A phenylalanine in a helix near the target's C-terminus marks this binding site, a patch of oily side chains bordered by polar and acidic ones. The target is a nuclear transport factor 2 family protein from Niveispirillum, and the binder is a nanobody. However plausible they look, all structures and binding effects here are computed, not measured.

Target: MTNGTYTASAPAGAEDWVSAFFRTADACDADALAASFAERIDMRFANNPPATTREEARDGLRAFLTHLTGMRHEAHARFTDGEGVVQLATVTYILPGGREVPLPVASHLRRNEAALIDRLWIYIDLAPLFAHP

Starting nanobody: QVQLQESGGGLVQPGGSLRLSCAASGSTFNILSMGWYRQVPGKERELVATISFTDVTKFADSARGRFTISRGNAKNTVYLQMNNLKPEDTAVYYCWSIRLFQVRERTWGQGTQVTVSS

Structure prediction before any mutation:
């Protein structure tokens, strides 16, 4: 049985935590992102093996993000299910030389009782980003 | 898992050239960077060159200007072109790779000997 309510939202006024997360991501700031993570986190980026600690997640994010010259998310919808949020978006990765790679992405974010992220599941097909000329 | 197969090492005179190849196989779609380290007996491995999935390259000072690194049409093959070789370039050259979200678990090849002597 479903237990949640799914809404698309565009809050006015103060920035909600999901919007703040993606703004931090779009700044390509892996350390700031990791500051929002629980010590134990289930982070899954596409089909890669999961990162299970804050430090693993930070190191993986830093290693990935340092190859980009920019990133931006355009949110299309959000769905909430009790303690979690799923955001549907287009993420555009910006590469050295100015090439832009827009990809559909779904992100599932959940916070623990301390308001730290303990689940970050990023559903995306990264193949176009890793394609070589 | 990723497996790395090196080739192209050998004996060459000072001033000569060699081209090393490294072919990656297995779960290769998430390789963040590939490159080359070298090791002289009794010393630590040292970086020679890297190439990222965005084709950004980096070189050790000792290699800059003499070596180039490139990616082959096979996408997961990397070449190290070594020109104007000197005796101090004599070493075992190791291909390595790093995958997305497993940056602490470098994958290494078995090494290929490069010997520069007259």
């Amino acid at each position: 049985m479903t237990n949640g309510t799914y809404t698309a939202s565009a809050p006015a006024g103060a920035e909600d935590w999901v919007s703040a997360f993606f703004r931090t991501a779009d700044a390509c700031d892996a350390d700031a992102l990791a500051a929002s993570f629980a010590e134990r986190i289930d982070m899954r980026f596409a089909n890669n093996p999961p990162a299970t600690t804050r430090e693993e997640a930070r190191d993986g994010l830093r290693a990935f993000l340092t190859h980009l010259t920019g990133m931006r998310h355009e949110a299309h919808a959000r769905f909430t299910d009790g303690e979690g949020v799923v955001q549907l978006a287009t993420v555009t990765y910006i590469l050295p030389g100015g090439r832009e790679v827009p990809l559909p992405v779904a992100s599932h974010l959940r916070r623990n009782e301390a308001a730290l992220i303990d689940r970050l599941w990023i559903y995306i097909d990264l193949a176009p980003l890793f394609a070589h000329p | 898992q990723v497996q790395l197969q090196e080739s192209g090492g050998g004996l060459v005179q000072p001033g000569g050239s060699l081209r090393l190849s490294c072919a990656a196989s297995g779960s290769t779609f998430n390789i963040l960077s590939m490159g080359w380290y070298r090791q002289v007996p009794g010393k630590e491995r040292e970086l020679v060159a890297t190439i990222s999935f965005t084709d950004v390259t980096k070189f050790a000072d000792s290699a800059r200007g003499r070596f180039t690194i490139s990616r082959g049409n096979a996408k997961n093959t990397v070449y190290l072109q070594m020109n104007n070789l000197k005796p101090e370039d004599t070493a075992v050259y190791y291909c390595w790779s790093i995958r997305l979200f497993q940056v602490r678990e470098r994958t290494w090849g078995q090494g290929t000997q490069v010997t520069v002597s007259s």

Numbering runs sequentially along each chain, without an antibody scheme, so that phenylalanine is target F130. Every substitution is in the binder, and each variant is built from and compared with the working design, the best so far.

Would dropping F to M at position 101 from the panel mean missing a better binder?

Result: Yes, it is predicted to bind better and becomes the working design. This CDR3 residue keeps its contacts with target M43, F45 and G60 and trades A51 for N48. A flexible, oily chain may fit against these strand and helix residues better than a rigid ring.

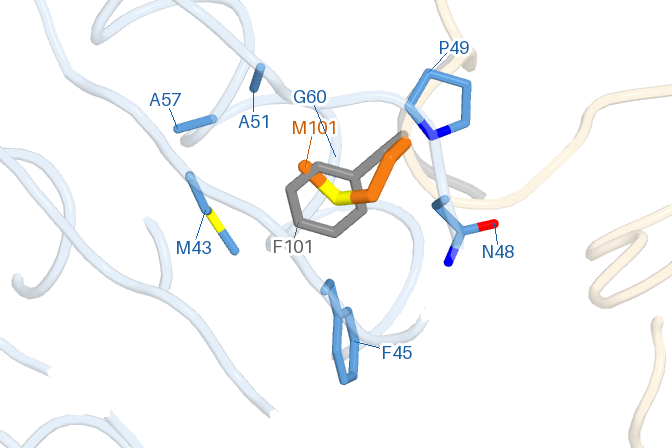
F to M at position 101 near target M43, F45, N48 and G60, with the old side chain gray, the new one orange and the target's residues blue. Each close-up shows one of several predicted models, with close polar atoms joined by dashes; the text counts only contacts that most of the models share.

Does binding rise after F to S at position 29?

Result: No, predicted binding stays flat, and F29 stays. This CDR1 ring has no steady target contact to lose, and serine only grazes target F130.

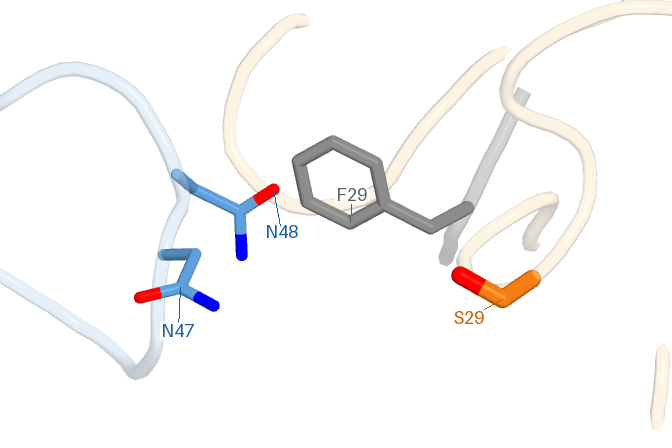
F to S at position 29, with target N47 and N48.

How does V to I at position 103 stack up against the working design?

Result: Roughly level in the prediction, so it is not adopted. Both CDR3 side chains rest against target D59 and A63. Binder R104 loses an unfavorable approach to the like-charged target R58, without evident benefit.

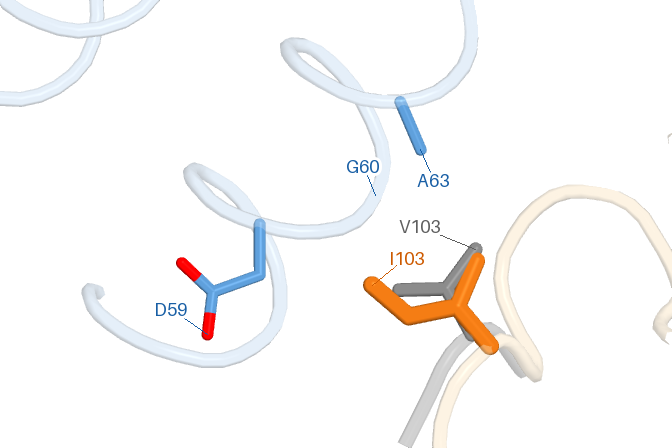
V to I at position 103, with target D59, G60 and A63.

What is the expected binding outcome of L to F at position 32?

Result: Likely much impaired. In CDR1, leucine nestles against target A63, F64 and F130. The ring reaches H67 but loses F130, while binder V56 leaves target P96 and binder V103 leaves target A63. The extra bulk probably shifts the nanobody on the site.

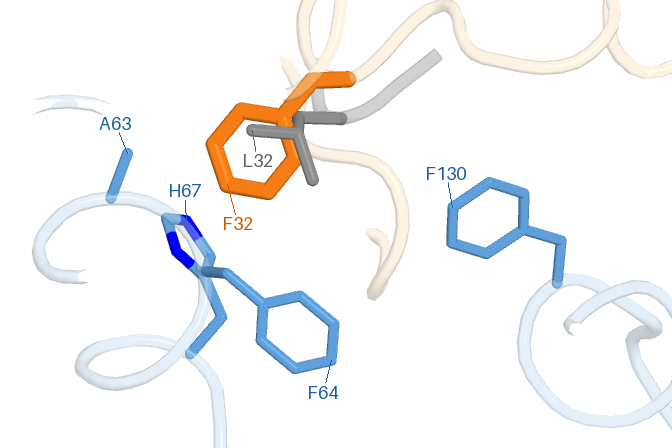
L to F at position 32, with target A63, F64, H67 and F130.

Up, down or flat: binding after L to W at position 32?

Result: Far down in the prediction, and L32 stays. The complex cannot be modelled reliably, so new contacts are unknown. Both aromatic replacements suggest limited room between target A63, F64 and F130.

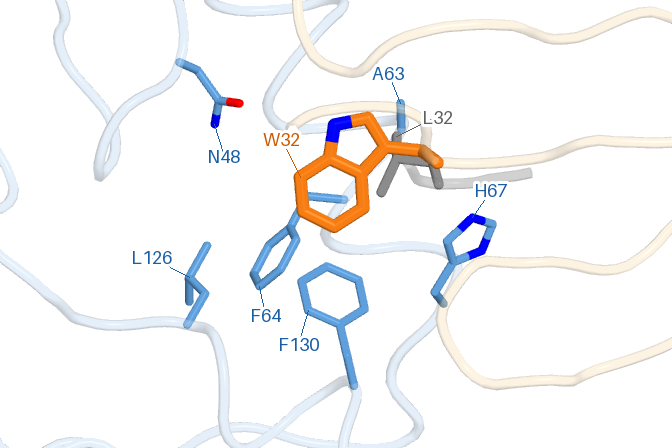
L to W at position 32, with target A63, F64, H67 and F130.

Would skipping M to T at position 101 mean missing a better binder?

Result: No, predicted binding declines sharply. Threonine keeps target N48 but loses M43, F45 and G60. Short and polar, it seems unable to fill the hydrophobic space that methionine and phenylalanine reach.

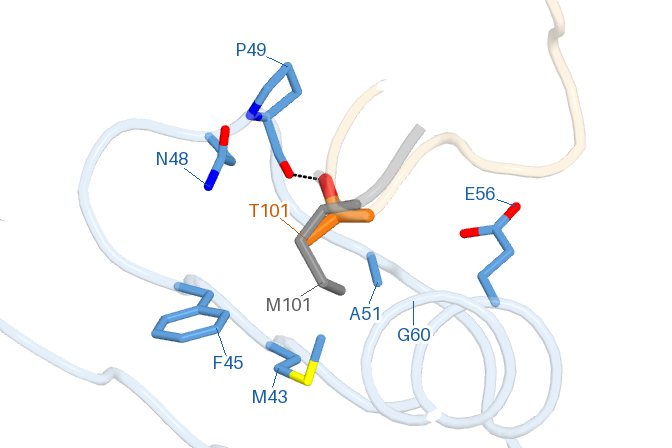
M to T at position 101, with target M43, F45, N48 and G60.

Does binding rise after S to D at position 33?

Result: Yes, it is predicted to rise, and D33 joins the working design. Serine in CDR1 only brushes target H67, whereas aspartate hydrogen-bonds to it, plausibly because its carboxylate reaches farther. Binder L32 also gains H67 and binder R104 bonds to the target E55 backbone, though binder F53 loses target F64.

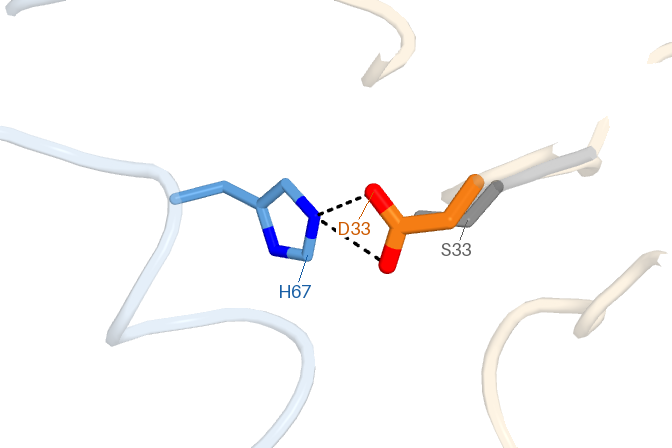
S to D at position 33, with target H67.

How does a variant with N to L at position 30, L to T at 32, L to T at 100 and V to K at 103 compare?

Result: Far behind in the prediction, with no dependable placement on the target. It gives up binder N30's hydrogen bond to target N48 and both leucines that touch target F64. Losing that oily surface is a plausible cause, but no single substitution can be blamed.

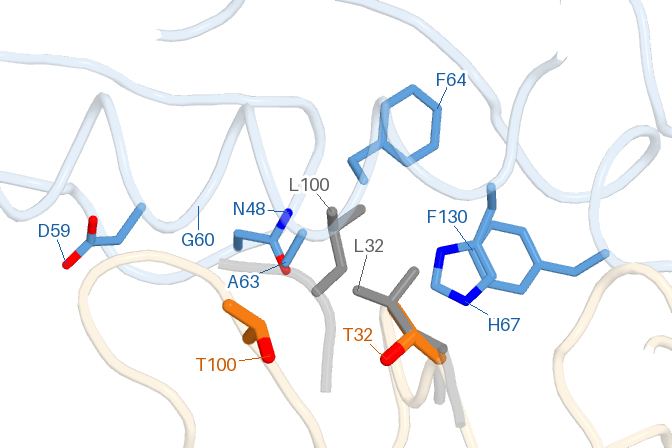
L to T at positions 100 and 32, with target N48, A63, F64 and F130.

What binding is expected from I to F at position 31, L to I at 32, D to K at 33 and F to L at 53?

Result: Likely much impaired. Lysine loses the hydrogen bond to target H67, isoleucine loses F130 and leucine loses L129, while position 31 still only skims F130. Binder T54 and V56 in CDR2 leave target P96. New contacts with target N48 and P49 apparently do not compensate, and the individual effects cannot be separated.

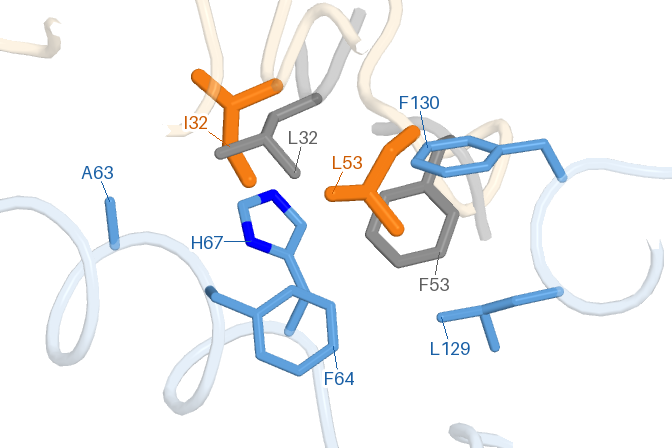
L to I at position 32 and F to L at 53, with target F64, H67, L129 and F130.

Up, down or flat: binding after I to H at position 31?

Result: Far down in the prediction, so I31 stays. Histidine presses on target F130, which isoleucine only grazes, but binder N30 loses its bond to target N48 and binder L32 loses target A63 and H67. In this setting, the closer contact seems to unsettle the rest of CDR1.

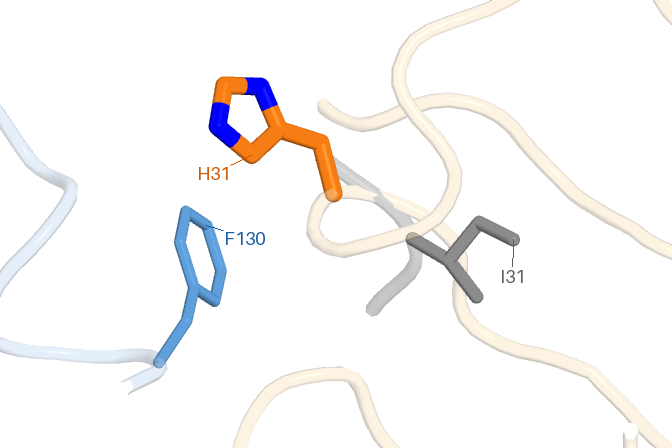
I to H at position 31, with target F130.

Would leaving out V to K at position 103 mean missing a better binder?

Result: No, it is predicted to bind about the same and is set aside. Lysine exchanges contacts with target D59, G60 and A63 for a salt bridge to E56, while binder R104 loses target E55 and E56. The gains and losses may cancel.

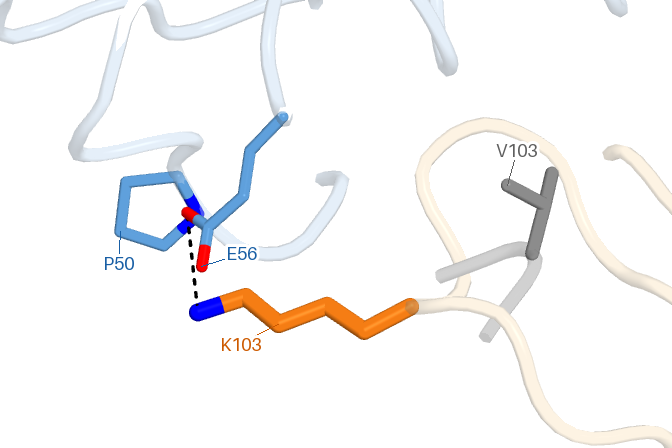
V to K at position 103, with target P50 and E56 and the old binder overlaid on the new pose.

Does binding rise after N to Y at position 30, I to H at 31, S to A at 52 and V to I at 103?

Result: Yes, it is predicted to rise, and all four enter the working design. Tyrosine gives up asparagine's bond to target N48, lies against L126, A127 and F130, and hydrogen-bonds to the A127 backbone. H31 and A52 make only glancing contact, and I103 meets target D59 and A63. Binder F53 regains target F64, and framework R71 bonds to the target F130 backbone. This variant alone cannot assign the credit.

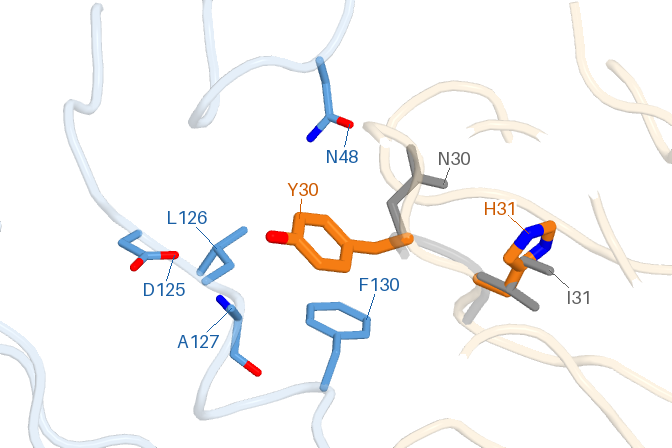
N to Y at position 30 and I to H at 31, with target N48, L126, A127 and F130.

How does Y to N at position 30 stack up against the working design?

Result: Far behind in the prediction, so Y30 stays. Asparagine bonds to the target F130 backbone but loses the ring's contacts. Binder H31 presses on F130 again, and binder L32 loses target A63 and F64. This reversal isolates tyrosine as important here: it probably anchors CDR1, which may be why H31 is tolerated beside it.

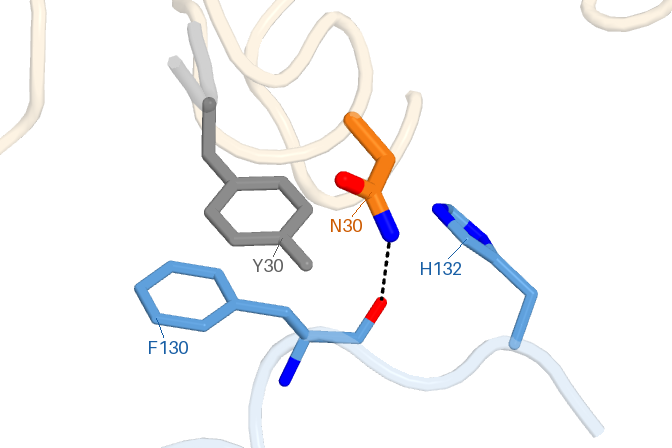
Y to N at position 30, with target F130 and H132 and the old binder overlaid on the new pose.

What binding is expected from Y to Q at position 30, H to K at 31, F to M at 53 and I to V at 103?

Result: Likely much impaired, and the binder's position is uncertain. Both rings flanking target F130 are gone, including F53, which also covers target F64, H67 and L129. Losing tyrosine might be enough, so the cost of the other substitutions is unknown.

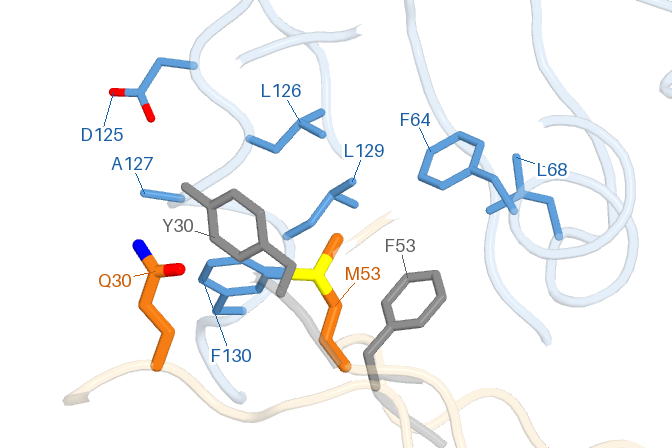
F to M at position 53 and Y to Q at 30, with target F64, A127, L129 and F130.

Up, down or flat: binding after R to K at position 106?

Result: Flat in the prediction, and R106 stays. The swap preserves charge at a CDR3 position where neither side chain steadily touches the target.

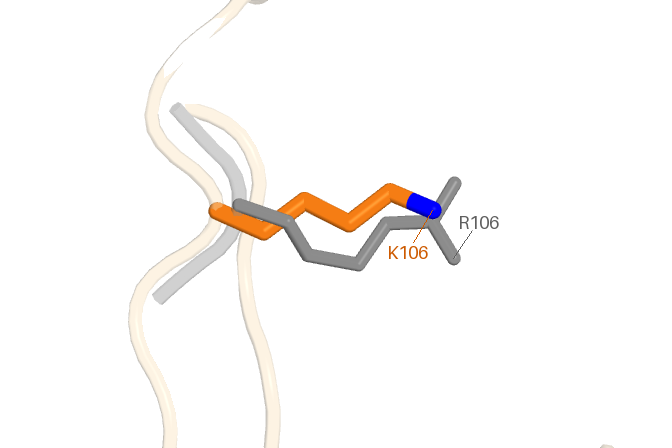
R to K at position 106, with no target residue close enough to be drawn.

Would dropping L to H at position 100 mean missing a better binder?

Result: No, predicted binding declines steeply, and no trustworthy complex emerges. This CDR3 leucine sits among target F45, N48, F64 and F130. A polar ring is probably a poor match for such oily surroundings.

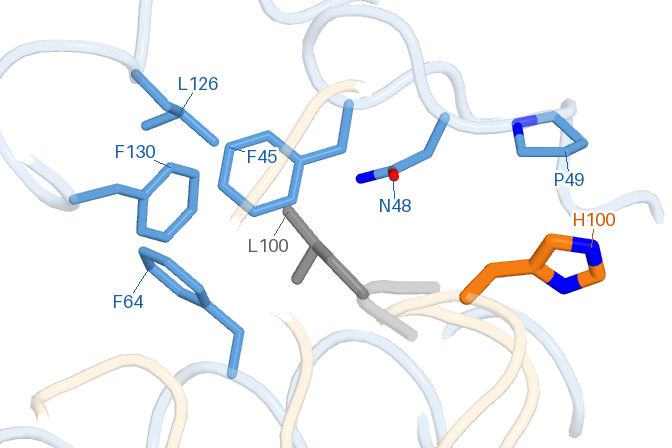
L to H at position 100, with target F45, N48, F64 and F130.

Does binding rise after R to Y at position 104?

Result: No, predicted binding stays flat, and R104 stays. Arginine in CDR3 touches target E56 and forms a salt bridge with D59. Tyrosine leans on D59 and hydrogen-bonds to it, suggesting that positive charge is optional here.

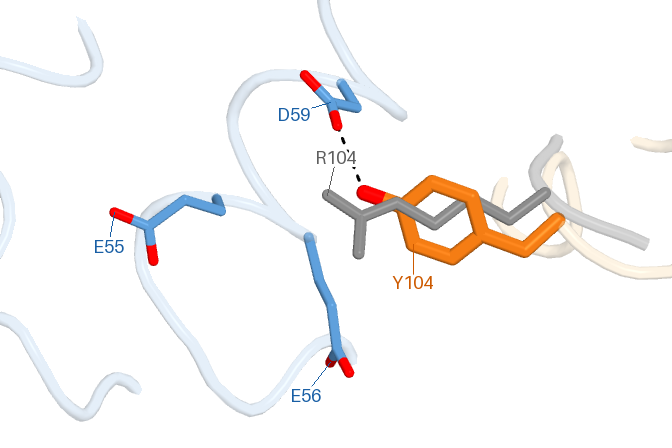
R to Y at position 104, with target E55, E56 and D59.

How does a variant with Y to H at position 30, T to L at 54, L to I at 100 and M to R at 101 compare?

Result: Far behind in the prediction, without a credible bound arrangement. It removes the tyrosine anchor, alters a contact with target P96, reshapes position 100 and introduces a charge where methionine meets target M43 and F45. Any of these could contribute.

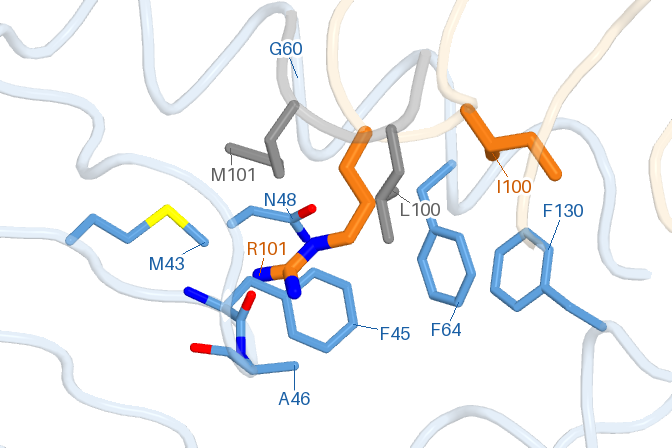
M to R at position 101 and L to I at 100, with target M43, F45 and F64 and the variant overlaid on the earlier design's pose.

The best design overall carries Y30, H31, D33, A52, M101 and I103. It is predicted to bind far better than the starting nanobody, and its interface is modelled with confidence.

Final nanobody: QVQLQESGGGLVQPGGSLRLSCAASGSTFYHLDMGWYRQVPGKERELVATIAFTDVTKFADSARGRFTISRGNAKNTVYLQMNNLKPEDTAVYYCWSIRLMQIRERTWGQGTQVTVSS

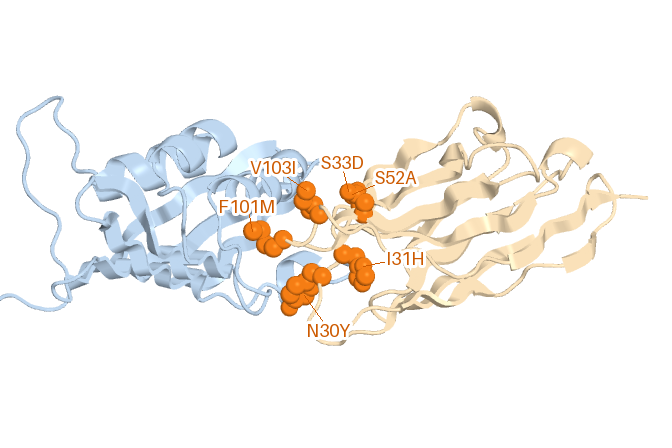
The final complex, with the target pale blue, the binder pale orange and side chains that differ from the start as orange spheres.

For this target, the predictions favor well-fitted hydrophobic side chains over F45, F64 and F130. On the binder, that means leucine at 32 and 100, flexible methionine at 101, and tyrosine at 30, which combines ring contact with a hydrogen bond to the target backbone. Aspartate at 33 suits target H67. Binder F53 also lies over the oily patch, though it is never tested alone.

The predictions are more tolerant at binder positions 103 and 104, beside the target's acidic helix, and at 29 and 106. They disfavor aromatic bulk at 32, polar replacements at 100 and 101, and histidine at 31 without tyrosine beside it. A new contact may bring no predicted gain when neighboring residues lose theirs.